Edits to an antibody Fv against a Chloroflexota ferredoxin subunit

The target was the 3-phenylpropionate/trans-cinnamate dioxygenase ferredoxin subunit from Chloroflexota.

Target sequence: MTEFIKAADLSDIREGKLYPVDIDGEPVCLTKIDGTIYAFSDNCTHISGPLNRGELDGCVITCPLHGARFDITNGKVLRGPARYDLITFPVKIEENSVLVGLPDDE

Starting Fv, numbered sequentially along each chain: VH: EVQLVQSGAEVKKPGSSVKVSCKASGGTSNKYSISWVRQAPGQGLEWMGGIVPFLDMTNYAQKFQGRVTITADESTSTAYMELSSLRSEDTAVYYCARIDFDPDDIMIWGQGTLVTVSS VL: NFMLTQPHSVSESPGKTVTISCTRSSGDIGIKYVYWYQQRPGSAPTTVIYRDDERPSGVPDRFSGSIDSSSNSASLTISGLKTEDEADYYCQSYGSNVLALVFGGGTKLTVL

Predicted starting complex, target first:
């Protein structure tokens, strides 16, 4: 059962900006692209580089360490040295609340 | 090729502090991490903490939080690990280990520094 | 928050092949890279495998790494064993950030 947890106020999320948030120990990054809120793991799948410190160009996030790239809409790795896809999370908007769904362990 | 040279062995009394240095030579990138890992006699590798200077980022293992301080002086290419309130179980070889992000993620280790805590 | 579990010791004869396992306690082994270090007595560790299965320059191709998702483990395989391969071997992966290193308990390889 996916548990949705409030991660931020919607009014605080600005277009094209990266918002790191810790949700029950999960490092999550939020952003808004063309009005849509995306949530993805803040950990690069190479060596856990902090993606919120990287560069966002459209829906492509670049890790600040070795330049691995991911599509934030589906998690697909686009450029190494990472080889594993980025974890993405479902988002719900309830009034001014951004809720992020965390997958069940198991 | 980056090489790490650590400060020499130390003998310390319980309750005191030790500060180990780790000097890098041959590296030119400011994009790197330094991790500190210790090894008690006959035991495995134990991560203590680390620093990524260009991100202004430090992290410490829970076991050492409050007793360990890790810093870097980029002008001398030297990192430091200070461990306070020493106990006999802190007797170990202390390693620094470095990754230069600009070529890859191969960890390079210093030679180790033996710290002996005895009364 | 996970652990990496290795066998305490393994032994094998020169010329044979040995495999050292590294089992992850929680979360999928395949979400982060695994690294392997060799440590000879009295010496610092050195990298023999990085990024699951790649070798640094100078490491012989008889060293190889692999990932097994079904057992949630990584493996270091050393073929054509030589007496100089006698050492302690550690697996390592990354935790919740680039500084959070997680080491396996280490495996003593004896070459008889």
């Amino acid at each position: 059962m996916t548990e949705f947890i409030k991660a931020a106020d919607l009014s605080d999320i600005r277009e094209g900006k990266l918002y790191p948030v810790d949700i029950d120990g999960e490092p999550v990054c939020l952003t808004k692209i063309d009005g849509t809120i995306y949530a993805f793991s803040d950990n690069c799948t190479h060596i856990s580089g902090p993606l919120n410190r990287g560069e966002l160009d459209g829906c492509v996030i670049t890790c600040p360490l070795h330049g691995a790239r991911f599509d934030i809409t589906n998690g697909k790795v686009l450029r190494g040295p990472a080889r594993y896809d980025l974890i993405t999370f479902p988002v719900k908007i309830e009034e001014n609340s951004v809720l992020v769904g965390l997958p069940d362990d198991e | 090729e980056v090489q790490l040279v650590q400060s020499g062995a130390e003998v310390k009394k319980p309750g005191s502090s030790v500060k180990v240095s780790c000097k890098a030579s041959g590296g030119t990138s400011n994009k790197y991490s330094i991790s500190w890992v210790r090894q008690a006699p006959g035991q495995g590798l134990e991560w203590m903490g680390g620093i990524v200077p260009f991100l202004d980022m430090t992290n410490y293992a829970q076991k050492f939080q409050g007793r360990v301080t890790i810093t870097a002086d980029e002008s001398t290419s030297t990192a430091y690990m200070e461990l306070s309130s020493l106990r006999s179980e802190d007797t170990a070889v202390y390693y620094c280990a470095r990754i230069d992000f600009d070529p890859d993620d191969i960890m390079i280790w210093g030679q180790g520094t033996l710290v002996t805590v005895s009364s | 928050n996970f652990m990496l579990t290795q066998p305490h010791s393994v032994s094998e004869s020169p010329g044979k092949t040995v495999t050292i396992s590294c089992t992850r306690s929680s979360g999928d082994i395949g979400i982060k890279y695994v690294y392997w270090y060799q440590q000879r007595p009295g010496s610092a560790p050195t990298t023999v495998i990085y990024r699951d299965d790649e070798r640094p320059s100078g490491v012989p191709d008889r060293f190889s790494g692999s990932i097994d998702s079904s057992s949630n483990s990584a493996s270091l395989t050393i073929s054509g064993l030589k007496t100089e391969d006698e050492a302690d071997y550690y697996c390592q992966s990354y935790g919740s950030n680039v500084l959070a290193l997680v080491f396996g308990g280490g495996t003593k390889l004896t070459v008889l």

Nothing was measured in an assay; all structures and effects on binding were computed predictions.

Candidate 1. The edit was heavy-chain Asp102Leu, in CDR-H3. It was predicted to hurt binding. The aspartate had made no lasting contact with the target, and the leucine variant could not be placed reliably, so the contacts offered no explanation. The starting design was retained.

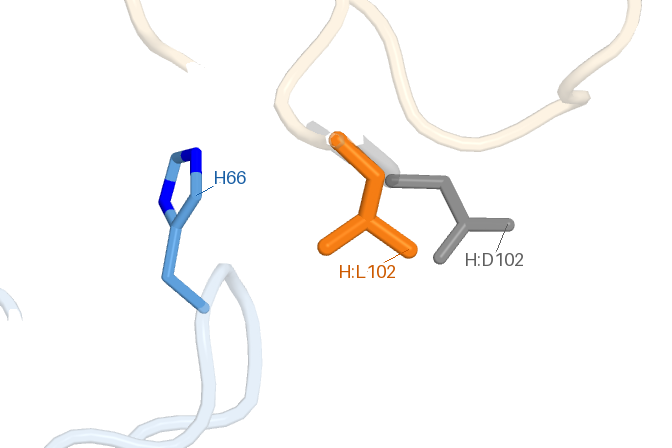
Heavy-chain Asp102Leu near target His66, with the old side chain in gray, the new one in orange and the target in blue. Only one of the repeated predictions is pictured each time, with dashes for its possible hydrogen bonds; the text goes by what most predictions agree on, which may be fewer bonds.

Candidate 2. The light-chain Gly30Ser variant's predicted grip on the target was about as tight as before. In CDR-L1, glycine had only grazed target Tyr84, whereas serine rested against it. Light-chain Asp52 also settled against that tyrosine, and light-chain Lys32 against target Ser48. These additions brought no clear benefit, and the edit was not kept.

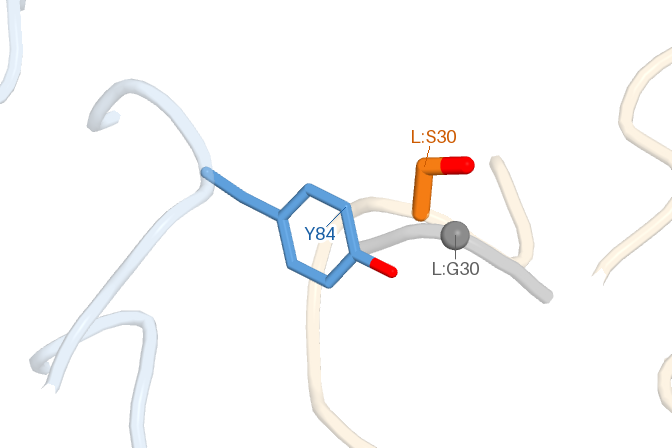
Light-chain Gly30Ser beside target Tyr84.

Candidate 3. The heavy-chain Asp105Phe change was predicted to hurt binding. This CDR-H3 aspartate had lain against target His46 and hydrogen-bonded to it. A phenylalanine side chain cannot make that bond, which may have mattered, but the modelled pose was too uncertain to interpret. The edit was dropped.

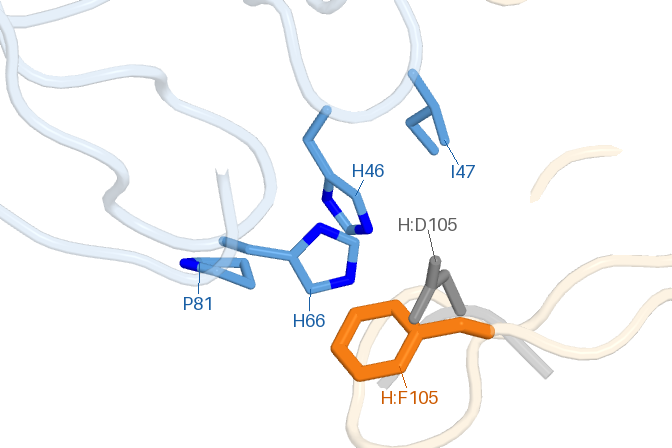
Heavy-chain Asp105Phe with target His46, Ile47, His66 and Pro81.

Candidate 4. With light-chain Tyr33Asn, the binder's modelled hold on the target tightened. The CDR-L1 tyrosine had touched target His46, Arg83 and Tyr84, with hydrogen bonds to Arg83 and to the backbone of Pro81 and Arg83. Asparagine kept only the His46 contact, but its backbone now hydrogen-bonded to that residue's backbone, and light-chain Lys32 came to rest on target Ser48. Removing the bulky ring may have let the loop seat better. This became the best design so far.

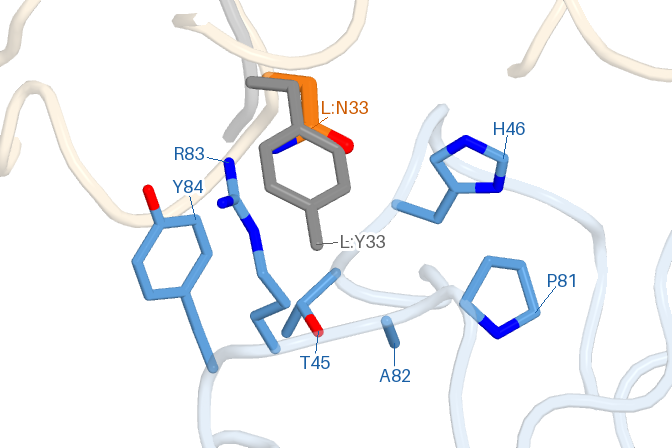
Light-chain Tyr33Asn with target His46, Pro81, Arg83 and Tyr84.

Candidate 5. In terms of predicted binding, light-chain Asn33Met made the binder superior to the best design so far. Methionine preserved the backbone hydrogen bond and packing with target His46, and also reached target Ala82 and Arg83. Its long, flexible, nonpolar side chain probably filled space that asparagine left open, while allowing the backbone bond that tyrosine had lacked. The edit was carried forward.

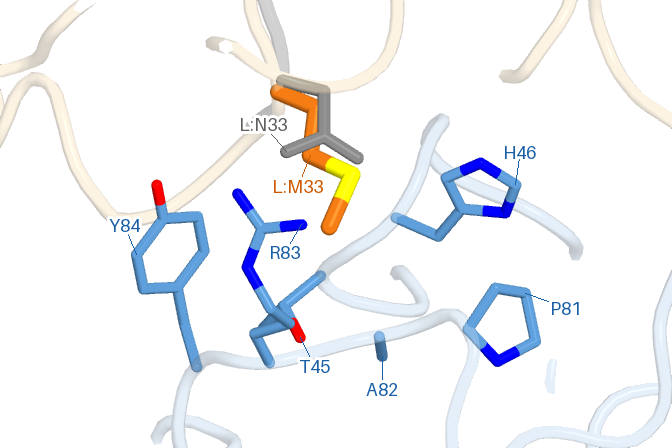
Light-chain Asn33Met with target His46, Ala82 and Arg83.

Candidate 6. Next came heavy-chain Asp105Thr. It was computed to weaken binding. Where aspartate had touched and hydrogen-bonded to target His46, threonine found no stable partner. Hydrogen bonds from heavy-chain Asp104 to target His66 and from light-chain Tyr35 to target His46 also disappeared. The neutral, branched side chain seemed a poor substitute for a carboxylate beside the histidine, and aspartate stayed.

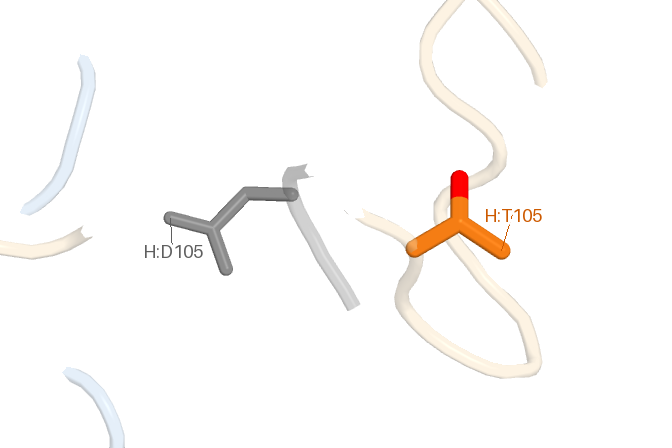
Heavy-chain Asp105Thr, with the old binder laid onto the new pose and no target residue near enough to draw.

Candidate 7. The light-chain Lys32Tyr variant's predicted grip was looser than before. The CDR-L1 lysine had touched and hydrogen-bonded to target Asn43 and Ser48. Tyrosine still touched them and reached target Thr45, but lost the bond to Ser48, while heavy-chain Asp104 lost its backbone hydrogen bond with target His66. Wider packing apparently did not repay the missing polar contacts. Lysine was retained.

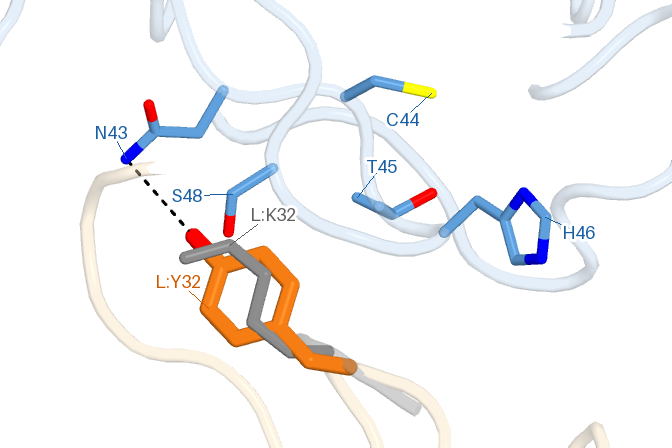
Light-chain Lys32Tyr with target Asn43, Thr45 and Ser48.

Candidate 8. The light-chain Tyr94Ile change was predicted to hurt binding severely. Either residue at this CDR-L3 position lay against target Ile47. Elsewhere, heavy-chain Phe101 gained contact with Ile47, light-chain Arg51 replaced light-chain Tyr35 as a hydrogen-bond partner of target His46, and heavy-chain Asp104 lost its bond to target His66. The broad ring may have supported its neighbours, though the contacts did not fully explain so large a loss. The edit was discarded.

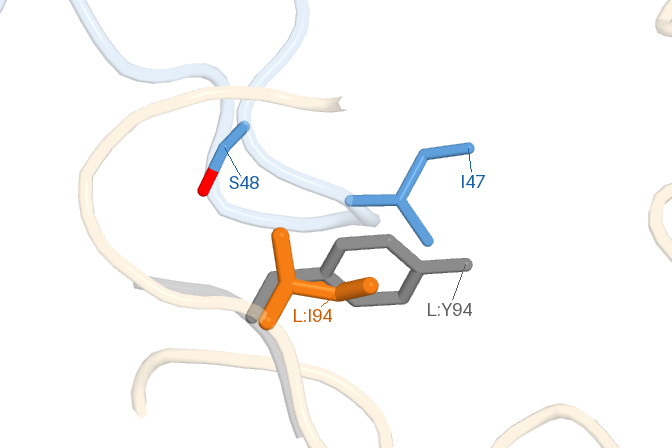
Light-chain Tyr94Ile with target Ile47 and Ser48.

Candidate 9. With heavy-chain Asp105Phe, now tried on the design carrying light-chain Met33, the modelled hold loosened greatly. The ring lay against target His46, His66 and Pro81, but aspartate's hydrogen bond to His46 was gone, as were the bonds made by heavy-chain Asp104 and light-chain Tyr35. Light-chain Asp52 gained packing with target Tyr84. Light-chain Arg51 bonded to the backbone of target Pro81 but came close to the likewise positive target Arg83. Lost hydrogen bonds and charge repulsion probably outweighed the new contacts, and aspartate stayed.

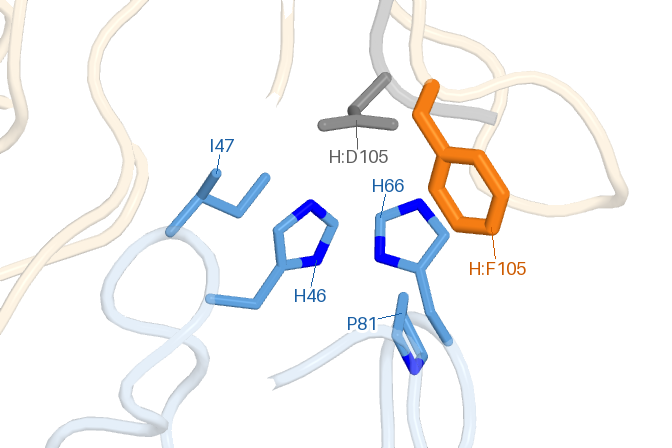
Heavy-chain Asp105Phe among target His46, Ile47, His66 and Pro81.

Candidate 10. For predicted binding, a repeat of light-chain Gly30Ser put the binder ahead of the best design so far. Serine again turned a glancing contact with target Tyr84 into packing, and this time light-chain Lys32 also reached target Thr45. The only sequence difference from candidate 2 was methionine in place of tyrosine at light-chain position 33, suggesting that serine's value depended on how the rest of CDR-L1 sat. The edit was carried forward.

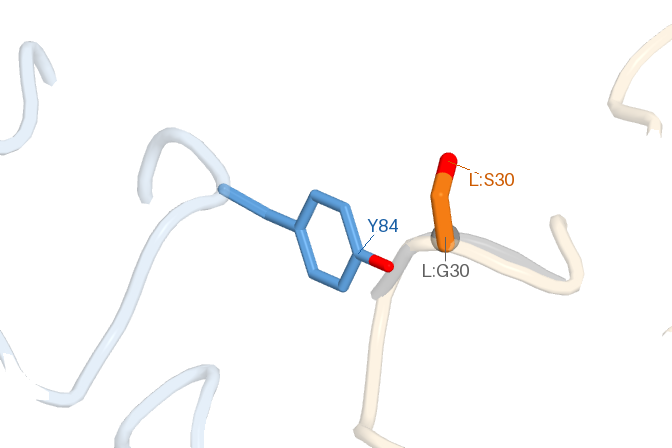
Light-chain Gly30Ser next to target Tyr84.

Candidate 11. The next edit was light-chain Ser30Arg. It left predicted binding essentially unchanged. Arginine leaned on target Tyr84 as serine had. Light-chain Asp28 gained a hydrogen bond to that tyrosine and light-chain Ile31 touched it, but light-chain Asp52 lost its bond there and light-chain Lys32 left target Thr45. Gains and losses appeared to cancel, and serine stayed.

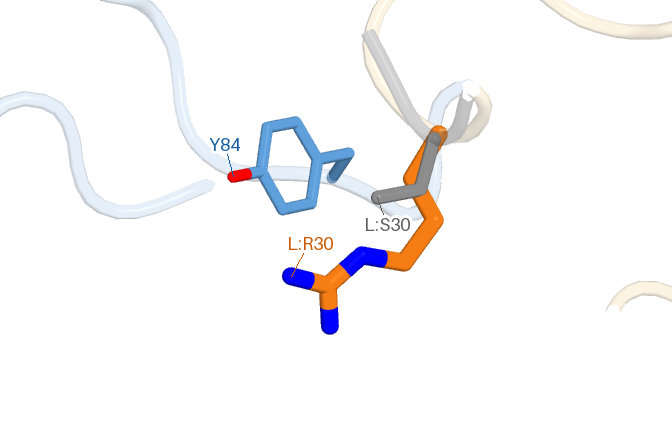
Light-chain Ser30Arg beside target Tyr84.

Candidate 12. The light-chain Met33Ser variant's computed grip was looser than before. Serine kept the packing and backbone pairing with target His46 and added a hydrogen bond to its backbone, but fell short of target Ala82 and Arg83. Heavy-chain Phe101 and Asp105 gained contact with target Ile47 and His66, respectively, while light-chain Lys32 left target Thr45 and light-chain Tyr35 lost its bond to His46. Nonpolar reach seemed worth more here than extra polar bonding. Methionine was retained.

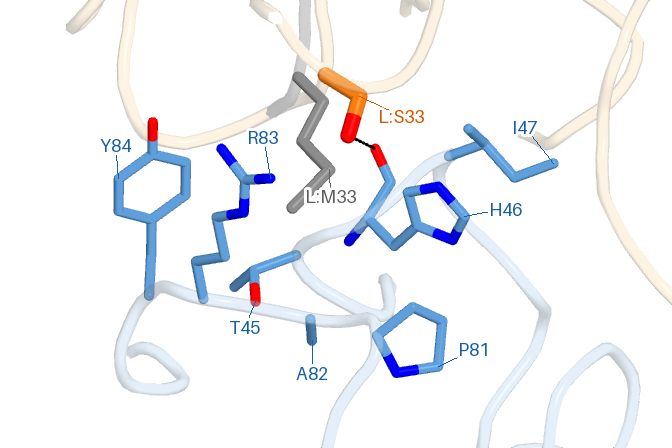
Light-chain Met33Ser with target His46, Ala82 and Arg83.

Candidate 13. The light-chain Asn97Glu change was predicted to weaken binding sharply. The CDR-L3 asparagine had merely brushed target Asn43 and Ser48, and glutamate brushed only Ser48. However, neighbouring light-chain Val98 lost its backbone pairing with Ser48 and its packing against target Ile47 and Leu65, meeting target Pro50 instead. Heavy-chain Met57 gained contact with target Arg53. The longer, charged side chain probably displaced the loop, and the edit was dropped.

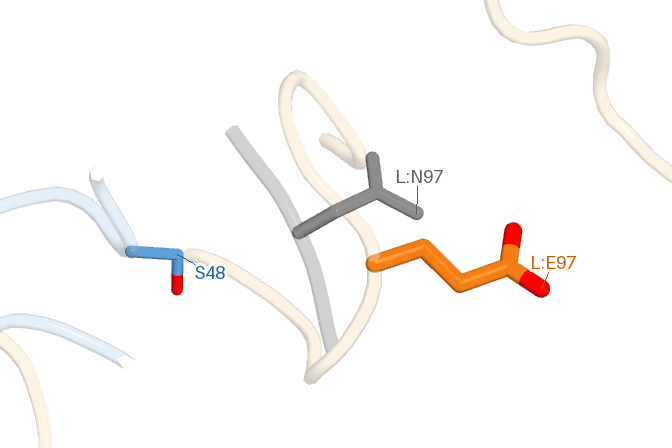
Light-chain Asn97Glu near target Ser48.

Candidate 14. With heavy-chain Phe101Ile, the predicted hold became far looser. Isoleucine preserved this CDR-H3 position's packing against target Leu65 and His66 and the backbone hydrogen bond with His66. Yet light-chain Tyr35, Arg51 and Val98 lost contacts with target His46, Pro81 and Ile47, respectively. Meanwhile, heavy-chain Leu55 reached target Pro64, and heavy-chain Met57 reached target Pro50 and Arg53. Without the ring, the Fv may have tipped toward its heavy-chain side. Phenylalanine stayed.

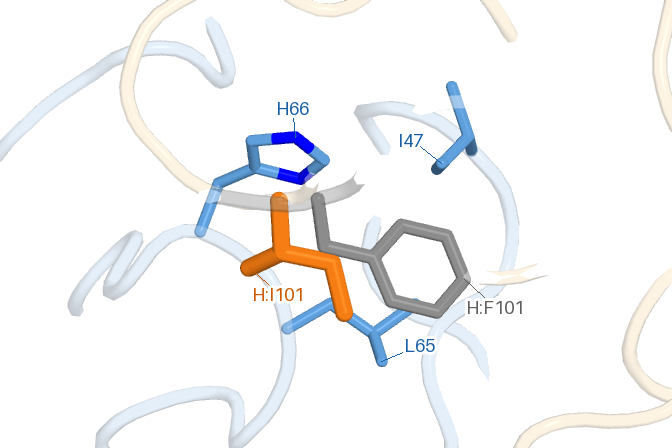
Heavy-chain Phe101Ile with target Ile47, Leu65 and His66.

Candidate 15. In terms of expected binding, heavy-chain Leu55Ile made the binder inferior to the best design so far. The CDR-H2 leucine had rested against target Pro50 and Arg53. Isoleucine kept the Pro50 contact and the backbone hydrogen bond with Arg53, but no longer packed against the arginine. Branching closer to the backbone presumably fitted this surface less well, and the edit was not kept.

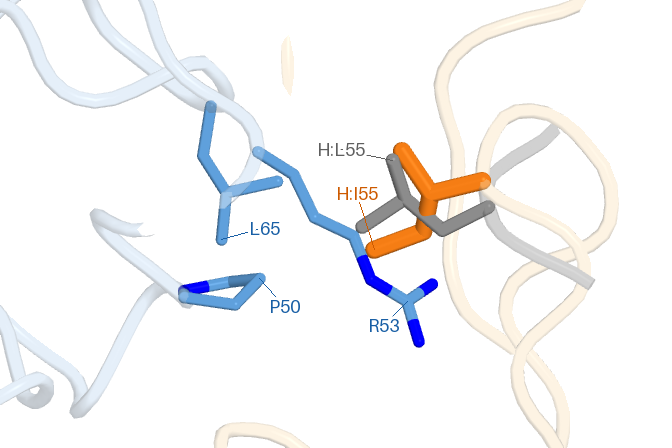
Heavy-chain Leu55Ile with target Pro50, Arg53 and Leu65.

Candidate 16. The edit here was light-chain Tyr35Asp, in CDR-L1. It was predicted to hurt binding. Tyrosine had hydrogen-bonded to target His46 and lain against target Ile47, whereas aspartate made no persistent contact. Light-chain Met33 gained contact with target Tyr84, and light-chain Lys32 left target Thr45. Aspartate was probably too short to reach the histidine and too polar for the isoleucine. Tyrosine was retained.

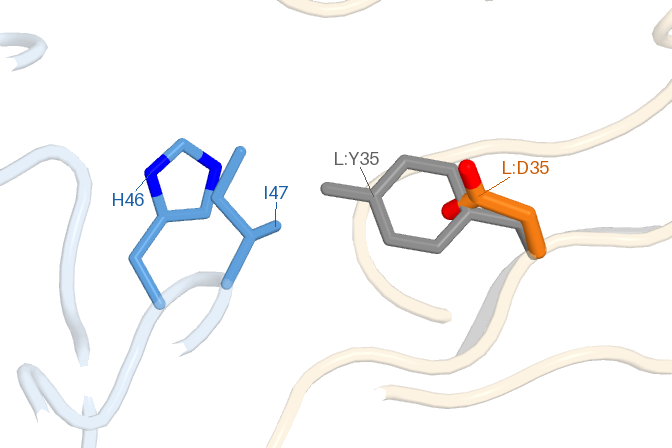
Light-chain Tyr35Asp with target His46 and Ile47.

The best design overall was candidate 10, which differed from the start by light-chain Gly30Ser + Tyr33Met. It was predicted to bind far better than the starting Fv, with moderate confidence in the modelled interface.

Final sequence: VH: EVQLVQSGAEVKKPGSSVKVSCKASGGTSNKYSISWVRQAPGQGLEWMGGIVPFLDMTNYAQKFQGRVTITADESTSTAYMELSSLRSEDTAVYYCARIDFDPDDIMIWGQGTLVTVSS VL: NFMLTQPHSVSESPGKTVTISCTRSSGDISIKMVYWYQQRPGSAPTTVIYRDDERPSGVPDRFSGSIDSSSNSASLTISGLKTEDEADYYCQSYGSNVLALVFGGGTKLTVL

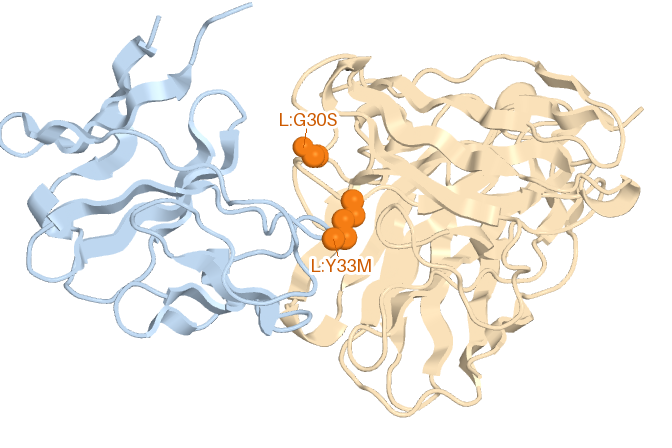
The whole final complex, with the target in pale blue, the binder in pale orange and the side chains from light-chain Gly30Ser + Tyr33Met as orange spheres.

The predictions favored a binder that closely surrounded target His46, Ile47 and Ser48. At light-chain position 33, they preferred flexible, nonpolar methionine, which paired its backbone with target His46 while reaching Ala82 and Arg83. With methionine present, serine or arginine at light-chain position 30 suited target Tyr84. The preferred hydrogen-bond partners were heavy-chain Asp105 and light-chain Tyr35 for target His46, and light-chain Lys32 for target Asn43 and Ser48.

For packing, the predictions favored aromatic rings at light-chain position 94, against target Ile47, and heavy-chain position 101, against target Leu65 and His66, along with heavy-chain Leu55 against target Pro50 and Arg53. Acidic light-chain Asp52, Asp53 and Glu54 formed salt bridges with target Arg83 in the final model, although no edit tested them.

The predictions argued against substituting isoleucine for those rings or that leucine, trading the preferred hydrogen bonds for aromatic bulk, and shortening light-chain Met33 or Tyr35. They also disfavored leucine at heavy-chain position 102 and glutamate at light-chain position 97, so a loop residue with little direct contact was not necessarily free to change.